# Side-chain replacements in a minibinder against a bacterial phosphatase-domain protein

Target, a tyrosine specific protein phosphatases domain-containing protein from Gammaproteobacteria: MPKPSSEWLKEDIHYLSSLGITKVVSLLEFREACELGLENEERELQHHGIEYQNFPIQDRGLPNLTLFAELVDALYEEIQRGHNLAIHCRAGIGRTGMLASCILIKDQYDPQTAIDMVSAARGVGIPDTQEQYELICNYGE

Starting minibinder, 88 residues: PYHPIRDEPETVRLFRAAVARVRARARRLGPLSPELRFQLRDVEDMFDAAERGVRDGVPLETRLRYYDNFLAVLERLEAALEAAARAP

Computed backbone of the complex, before any changes:
Amino acid sequence: MPKPSSEWLKEDIHYLSSLGITKVVSLLEFREACELGLENEERELQHHGIEYQNFPIQDRGLPNLTLFAELVDALYEEIQRGHNLAIHCRAGIGRTGMLASCILIKDQYDPQTAIDMVSAARGVGIPDTQEQYELICNYGE
Amino acid sequence: PYHPIRDEPETVRLFRAAVARVRARARRLGPLSPELRFQLRDVEDMFDAAERGVRDGVPLETRLRYYDNFLAVLERLEAALEAAARAP
């Protein structure tokens, strides 16, 4: 999903709560979050009983692959236990598309099917860069 | 044959003007539903991606994808705003 609005932060978080979201994963770097006015996101989520996790990835960049694989495994297990996750970066396309696709690959979808599913749900093609696309295509190989 | 990306500064200016127009239309509707708020933010975020892509000199294929994404989310927001304006 795209990032929450700094102007409507409480309203956006209330909406996520009404959808049954139990955890938000932010892929923003700290300076990026401050630039976007989201430095209080964790506190507002806690007020609504929504778990917050930050896994910083450089905009248009790639994560550390070992740490990323650990994140994918952990989030997959949380979904299997019934958690509803919202994942965001700046626009909800590049970094978010990469993570969401790899979670689907963990759930036994081939990479292109995972990309197509996430793209359809997002309403535009994901991810952002060729390098991110290649990470998805090579995931679990 | 003719392609708007030949004048990317003009393309960005046109996108900025479109953002301004849809923001004005949204304000005239009053309080927005959560769905319209997120759609408007999509348009704003796609414009931000396109503008930053030009500024940062990212590869052409990535910039073209940003333009396509902007036009797709813009078209959908315009349809949603029209539908909301017709609702009793």
């Amino acid at each position: 999903m795209p990032k929450p609005s700094s102007e409507w932060l409480k309203e956006d978080i209330h909406y996520l709560s009404s959808l049954g979201i139990t955890k938000v994963v932010s892929l923003l770097e700290f300076r990026e979050a401050c630039e976007l006015g989201l430095e209080n996101e964790e506190r507002e989520l806690q007020h609504h009983g929504i778990e917050y996790q930050n896994f910083p990835i450089q905009d248009r960049g790639l994560p550390n692959l070992t740490l990323f694989a650990e994140l994918v495994d952990a989030l997959y297990e949380e979904i299997q236990r019934g958690h509803n996750l919202a994942i965001h970066c700046r626009a909800g396309i590049g970094r978010t598309g990469m993570l969401a696709s790899c979670i689907l690959i963990k759930d036994q979808y081939d990479p292109q099917t995972a990309i197509d599913m996430v793209s359809a749900a997002r309403g535009v093609g994901i991810p952002d860069t060729q390098e991110q696309y290649e990470l998805i295509c090579n995931y679990g190989e | 044959p003719y392609h708007p990306i030949r004048d990317e500064p003009e393309t960005v200016r046109l996108f900025r003007a479109a953002v301004a127009r849809v923001r004005a239309r949204a304000r005239r509707l009053g309080p927005l539903s959560p769905e319209l708020r997120f759609q408007l933010r999509d348009v704003e975020d796609m414009f931000d991606a396109a503008e930053r892509g030009v500024r940062d000199g990212v590869p052409l294929e990535t910039r073209l994808r940003y333009y396509d994404n902007f036009l797709a989310v813009l078209e959908r927001l315009e349809a949603a705003l029209e539908a909301a304006a017709r609702a009793p």

The site consisted mostly of loops. The binder's second helix ran from the target's Trp8, Asp12 and Tyr15, past Ala91 and Ile93, to a charged cluster of Asp59, Arg60 and Arg90. Its third helix lay along the target loop from Gly123 to Asp128. All structures and effects on binding were computed, not measured.

## 1. Phe38 and Asp42

Glycine in place of Phe38 and alanine in place of Asp42 scored far below the starting design. Phe38 had rested against the target's Asp12 and Tyr15, and Asp42 had formed a salt bridge with its Arg122. The variant could not be placed reliably. Lost contacts or a helix loosened by glycine could have been responsible.

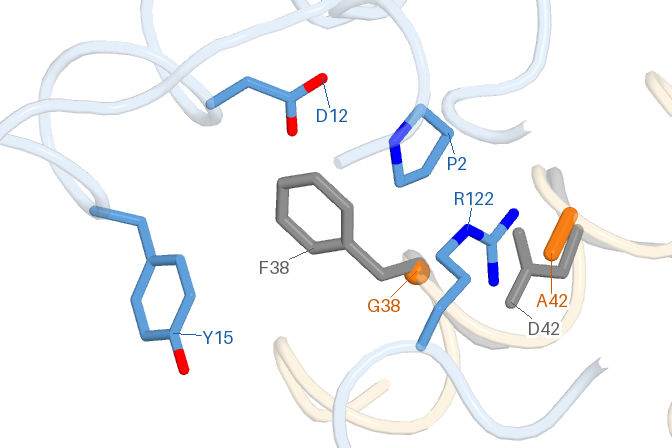
Glycine in place of Phe38 and alanine in place of Asp42, laid onto the earlier pose, with old side chains gray, new ones orange, and target Pro2, Asp12, Tyr15 and Arg122 blue. These views use one predicted model apiece and draw its polar contacts as dashes; only those that persist from model to model count as bonds in the text.

## 2. Met46

Isoleucine in place of Met46 made predicted binding stronger and gave the best design so far. Methionine, on the second helix, had touched the target's Ala91 and Ile93. Isoleucine kept only Ile93, while binder Asn69 gained a hydrogen bond to the backbone of target Gly125. The shorter hydrophobic side chain may have let the helices settle more snugly.

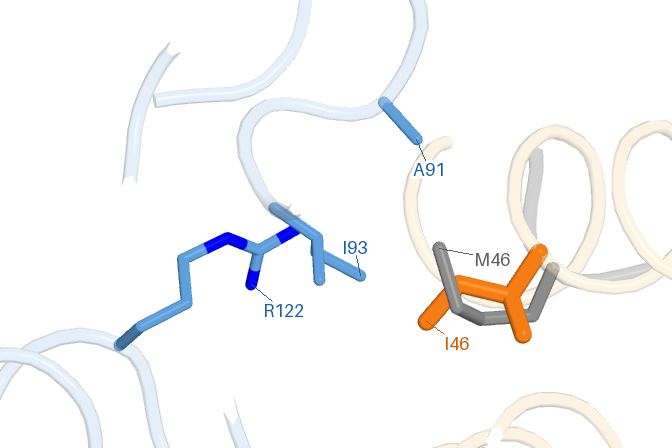
Isoleucine in place of Met46, with target Ala91, Ile93 and Arg122.

## 3. Arg65

Leucine in place of Arg65 left predicted binding about the same and was not kept. In this comparison the arginine, on the third helix, only grazed the target from Gly125 to Asp128. Leucine packed against Gly125 and Asp128, with no evident net benefit.

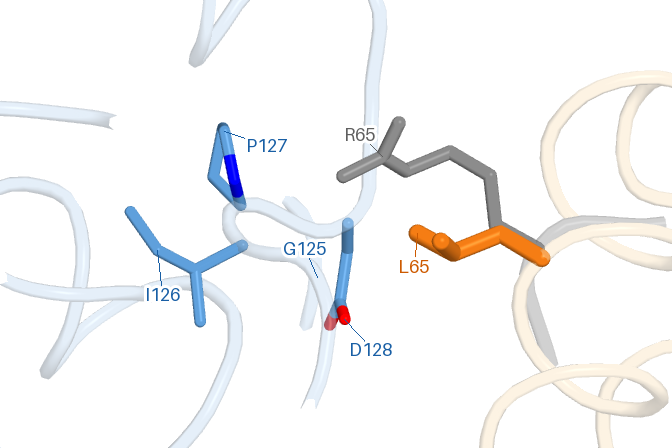
Leucine in place of Arg65, beside target Gly125 through Asp128.

## 4. Asp45 and Asn69

With isoleucine in place of Asp45 and leucine in place of Asn69, the variant scored far below the best design so far and had no dependable pose. Asp45 had paired with target Lys3 and touched Ala91; Asn69 had met target Val124 and the Gly125 backbone. Hydrocarbon side chains could supply neither the salt bridge nor the hydrogen bond, though either replacement might have caused the drop.

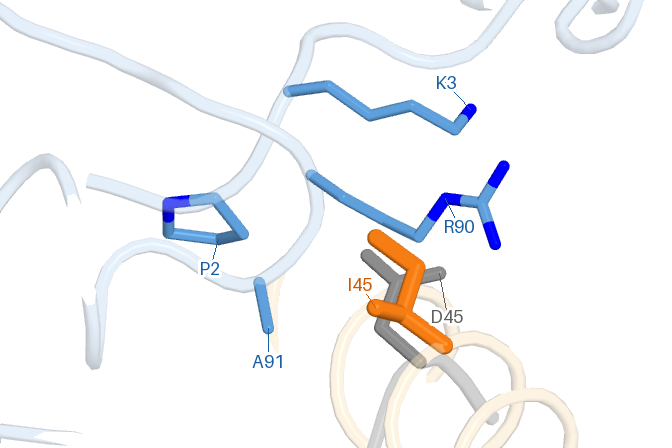
Isoleucine in place of Asp45, with target Pro2, Lys3, Arg90 and Ala91.

## 5. Glu61

Serine in place of Glu61 scored about level with the best design so far and was set aside. Neither side chain at this third-helix position made lasting contact with the target.

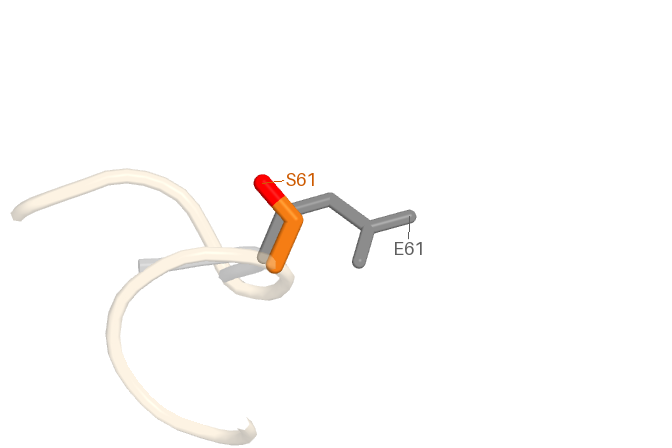
Serine in place of Glu61, with no target residue near enough to draw.

## 6. Arg52

Tryptophan in place of Arg52 made predicted binding far weaker. Late in the second helix, arginine had formed a salt bridge with target Asp59 and lain against Arg90, despite the like charges of target Arg60 and Arg90. The variant had no convincing pose, perhaps because a bulky, neutral ring could not replace that charge pair.

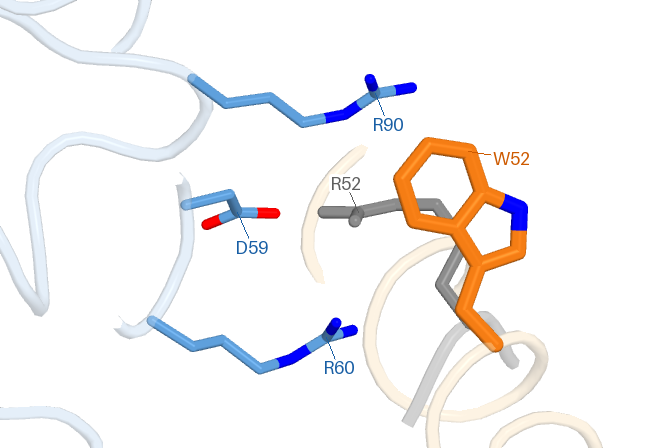
Tryptophan in place of Arg52, near target Asp59, Arg60 and Arg90.

## 7. Arg65 and Val73

Isoleucine in place of Arg65, with leucine in place of Val73, scored below the best design so far. Like arginine, Ile65 only skimmed the target loop. Leu73 packed against target Val124, which valine had merely brushed, and binder Phe38 reached target Pro2. However, binder Ile46 lost target Ile93, which may have outweighed those gains.

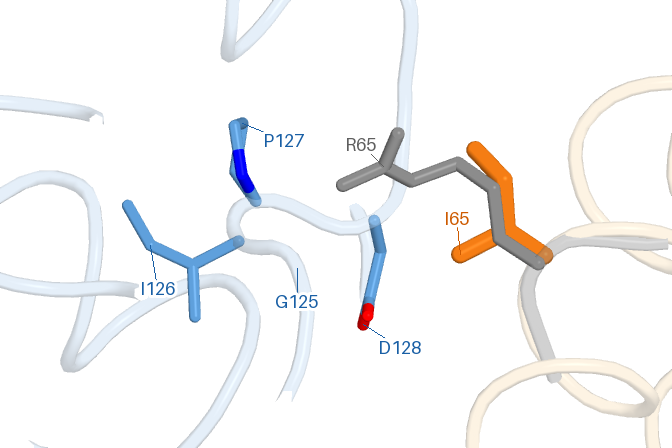
Isoleucine in place of Arg65, beside target Gly125 through Asp128.

## 8. Arg41 and Phe47

Threonine in place of Arg41 and tyrosine in place of Phe47 strengthened predicted binding, and both second-helix replacements were carried forward. Arg41 had touched target Ser5 and paired with Asp12, whereas threonine only brushed Lys3, Ser5 and Trp8. Binder Leu32 now reached target Trp8, and binder Arg37 gained packing and a backbone hydrogen bond at target Glu11.

The smaller residue may have let its neighbours approach. Position 47 had no stable target contact either way, but this step did not separate the two replacements.

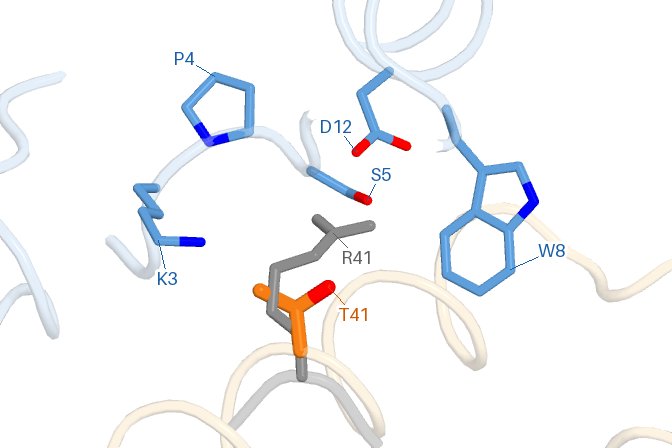
Threonine in place of Arg41, with target Lys3, Ser5, Trp8 and Asp12.

## 9. Glu35 and Arg52

With tyrosine in place of Glu35 and asparagine in place of Arg52, predicted binding was far weaker and the pose uncertain. Glu35 had hydrogen-bonded to target Tyr15 and leaned on it. Short, neutral asparagine could not reproduce the salt bridge to target Asp59, a plausible cause given step 6, although Tyr35 may have contributed.

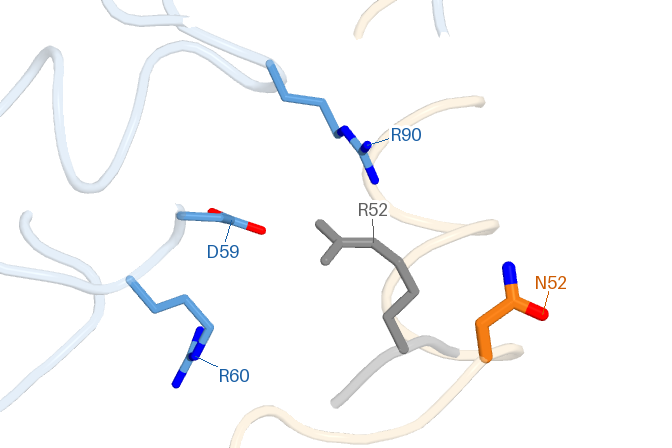
Asparagine in place of Arg52, near target Asp59, Arg60 and Arg90.

## 10. Glu75

Glycine in place of Glu75 made little difference to predicted binding and was not retained. Neither residue steadily engaged the target, and the third helix apparently tolerated glycine here.

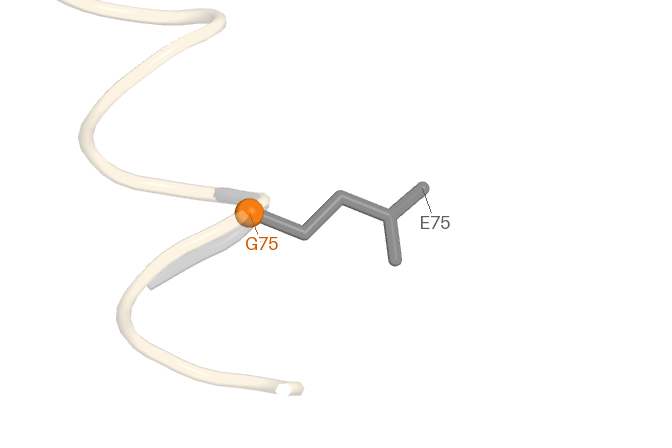
Glycine in place of Glu75, with no target residue close enough to show.

## 11. Val58, Pro59 and Arg65

Alanine in place of both Val58 and Pro59, with leucine in place of Arg65, scored above the best design so far and succeeded it. In the binder's loop, Ala58 preserved the contact with target Arg60, while position 59 stayed out of the interface. Leu65 traded arginine's hydrogen bond to the target Asp128 backbone for packing against Gly125 and Asp128. That aspartate also gained packing from binder Thr62 and a hydrogen bond from binder Tyr66.

Leucine alone had been neutral in step 3, so the gain probably involved the loop replacements or the background inherited from step 8.

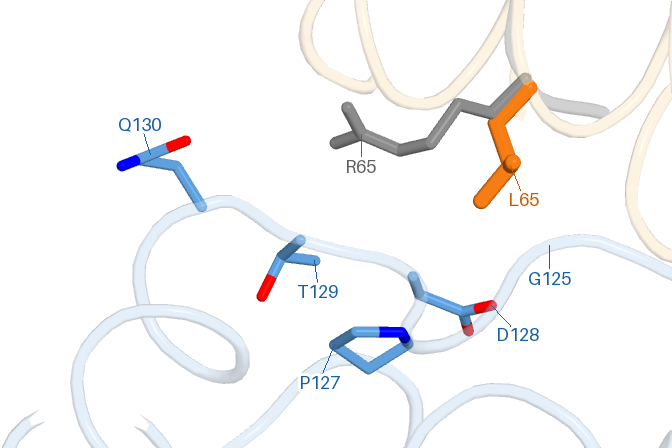
Leucine in place of Arg65, with target Gly125, Pro127, Asp128, Thr129 and Gln130.

## 12. Thr41

Glutamine in place of Thr41 greatly weakened predicted binding. It reached target Ser5, but binder Arg23 lost its salt bridge to target Glu7, and binder Leu32 and Phe38 came away from target Trp8 and Pro2, respectively. Like the original arginine, the longer side chain may have held this region off the target.

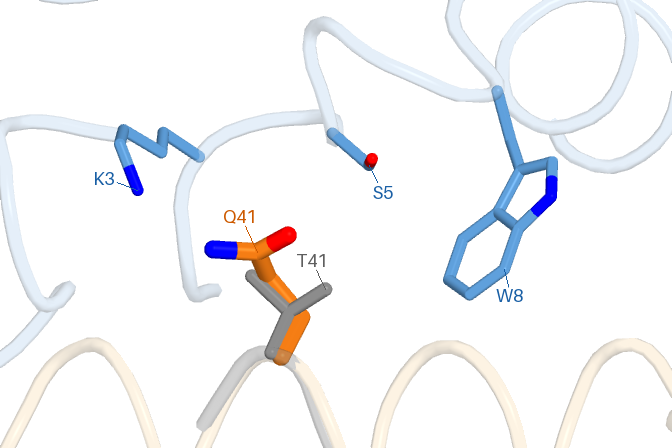
Glutamine in place of Thr41, near target Lys3, Ser5 and Trp8.

## 13. Arg52

The variant with glutamine in place of Arg52 scored far below the best design so far. Glutamine hydrogen-bonded to target Arg90, but the salt bridge to Asp59 disappeared. Binder Glu35 and Thr62 also lost their packing against target Tyr15 and Asp128. Polarity without positive charge seemed insufficient here.

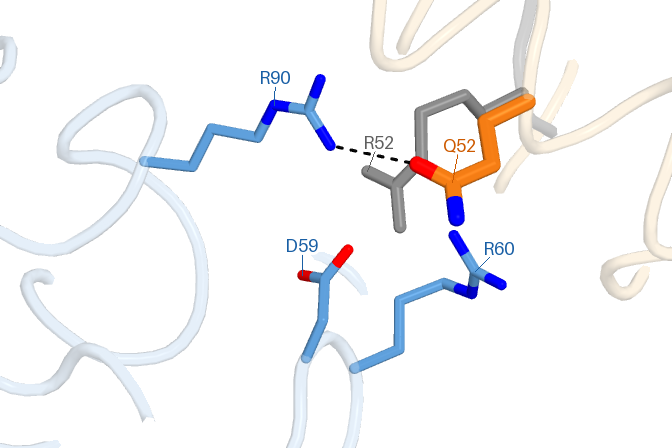
Glutamine in place of Arg52, near target Asp59, Arg60 and Arg90.

## 14. Arg37

Lysine in place of Arg37 left predicted binding far weaker, although the charge was unchanged. Arginine had packed against target Trp8 and Glu11, hydrogen-bonded to the Glu11 backbone and paired with Asp12. Lysine retained only Trp8, and binder Phe38 lost target Pro2. Arginine's broad, flat guanidinium group probably spanned partners that a single amine could not.

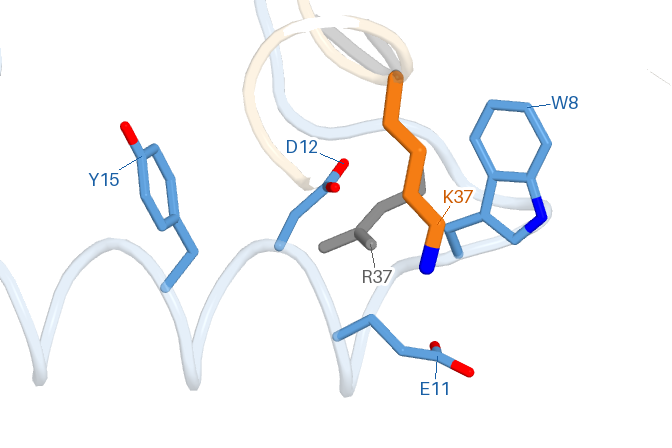
Lysine in place of Arg37, with target Trp8, Glu11, Asp12 and Tyr15.

## 15. Arg37, Phe38 and Asp45

Tyrosine in place of Arg37, tryptophan in place of Phe38 and glutamate in place of Asp45 together scored far below the best design so far. Tyr37 touched and hydrogen-bonded to target Asp12 but gave up the salt bridge, along with Trp8 and Glu11. Trp38 held target Asp12 and Tyr15 but not Pro2, while Glu45 preserved the contacts with target Lys3 and Ala91.

Binder Arg23 and Leu32 also lost target Glu7 and Trp8, and binder Glu35 lost its hydrogen bond to Tyr15. The pattern pointed to the aromatic replacements without isolating either.

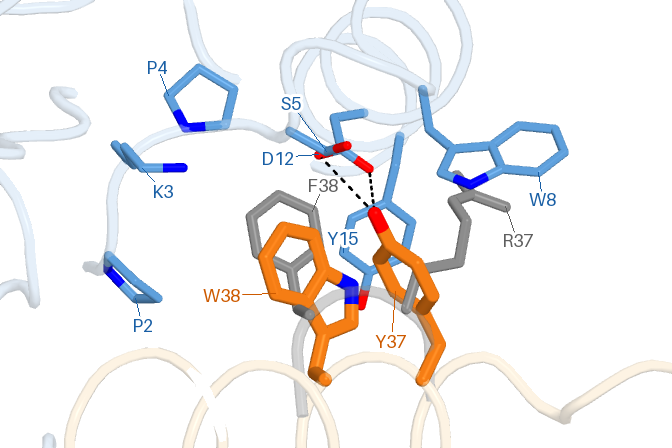
Tyrosine in place of Arg37 and tryptophan in place of Phe38, with target Pro2, Trp8, Asp12 and Tyr15.

## 16. Asp56, Glu61 and Asn69

With alanine in place of Asp56, histidine in place of Glu61 and serine in place of Asn69, predicted binding was far weaker and no reliable pose emerged. Asp56 had paired with target Arg60, Asn69 had held target Val124 and Gly125, and Glu61 had only grazed target Gln130. Removing Asp56 or Asn69 therefore seemed the likelier cause.

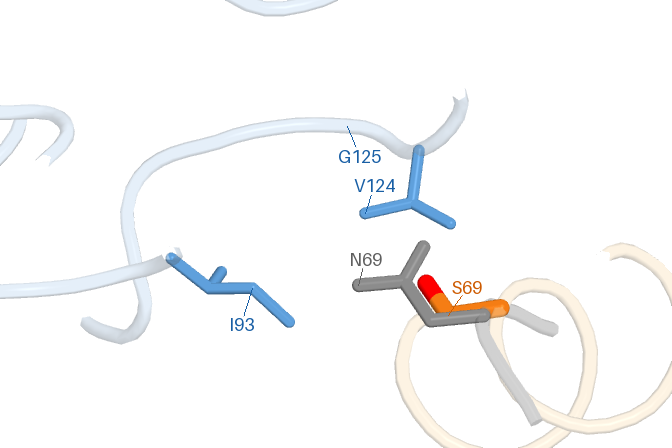
Serine in place of Asn69, near target Ile93, Val124 and Gly125.

## The final design

The best design overall came from step 11: PYHPIRDEPETVRLFRAAVARVRARARRLGPLSPELRFQLTDVEDIYDAAERGVRDGAALETRLLYYDNFLAVLERLEAALEAAARAP

It carried Thr41, Ile46, Tyr47, Ala58, Ala59 and Leu65, scored far above the start, and had a confidently predicted interface.

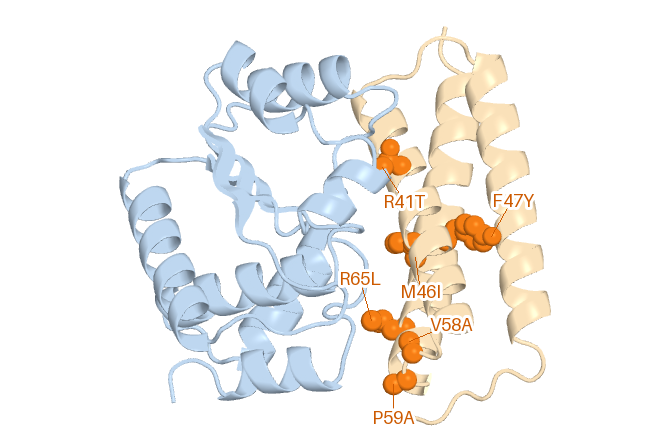
The final complex, with the target pale blue, the binder pale orange, and side chains that differ from the start as orange spheres.

## What this target wants from a binder

The predictions most clearly favored arginine at binder position 37, against target Trp8, Glu11 and Asp12, and at 52, against target Asp59. Between them, they preferred compact threonine at 41 and hydrophobic isoleucine at 46, beside target Ile93.

On evidence from combined replacements only, they also favored keeping Phe38 against target Tyr15, Asn69 at the target Gly125 backbone, and acidic residues at 42, 45 and 56, facing target Arg122, Lys3 and Arg60. Alanines at 58 and 59 with leucine at 65 helped as a set.

The predictions disfavored neutral residues at 52, lysine at 37, long side chains at 41, and stripping polar partners from the interface. Positions 61 and 75 each tolerated a single replacement but offered no gain.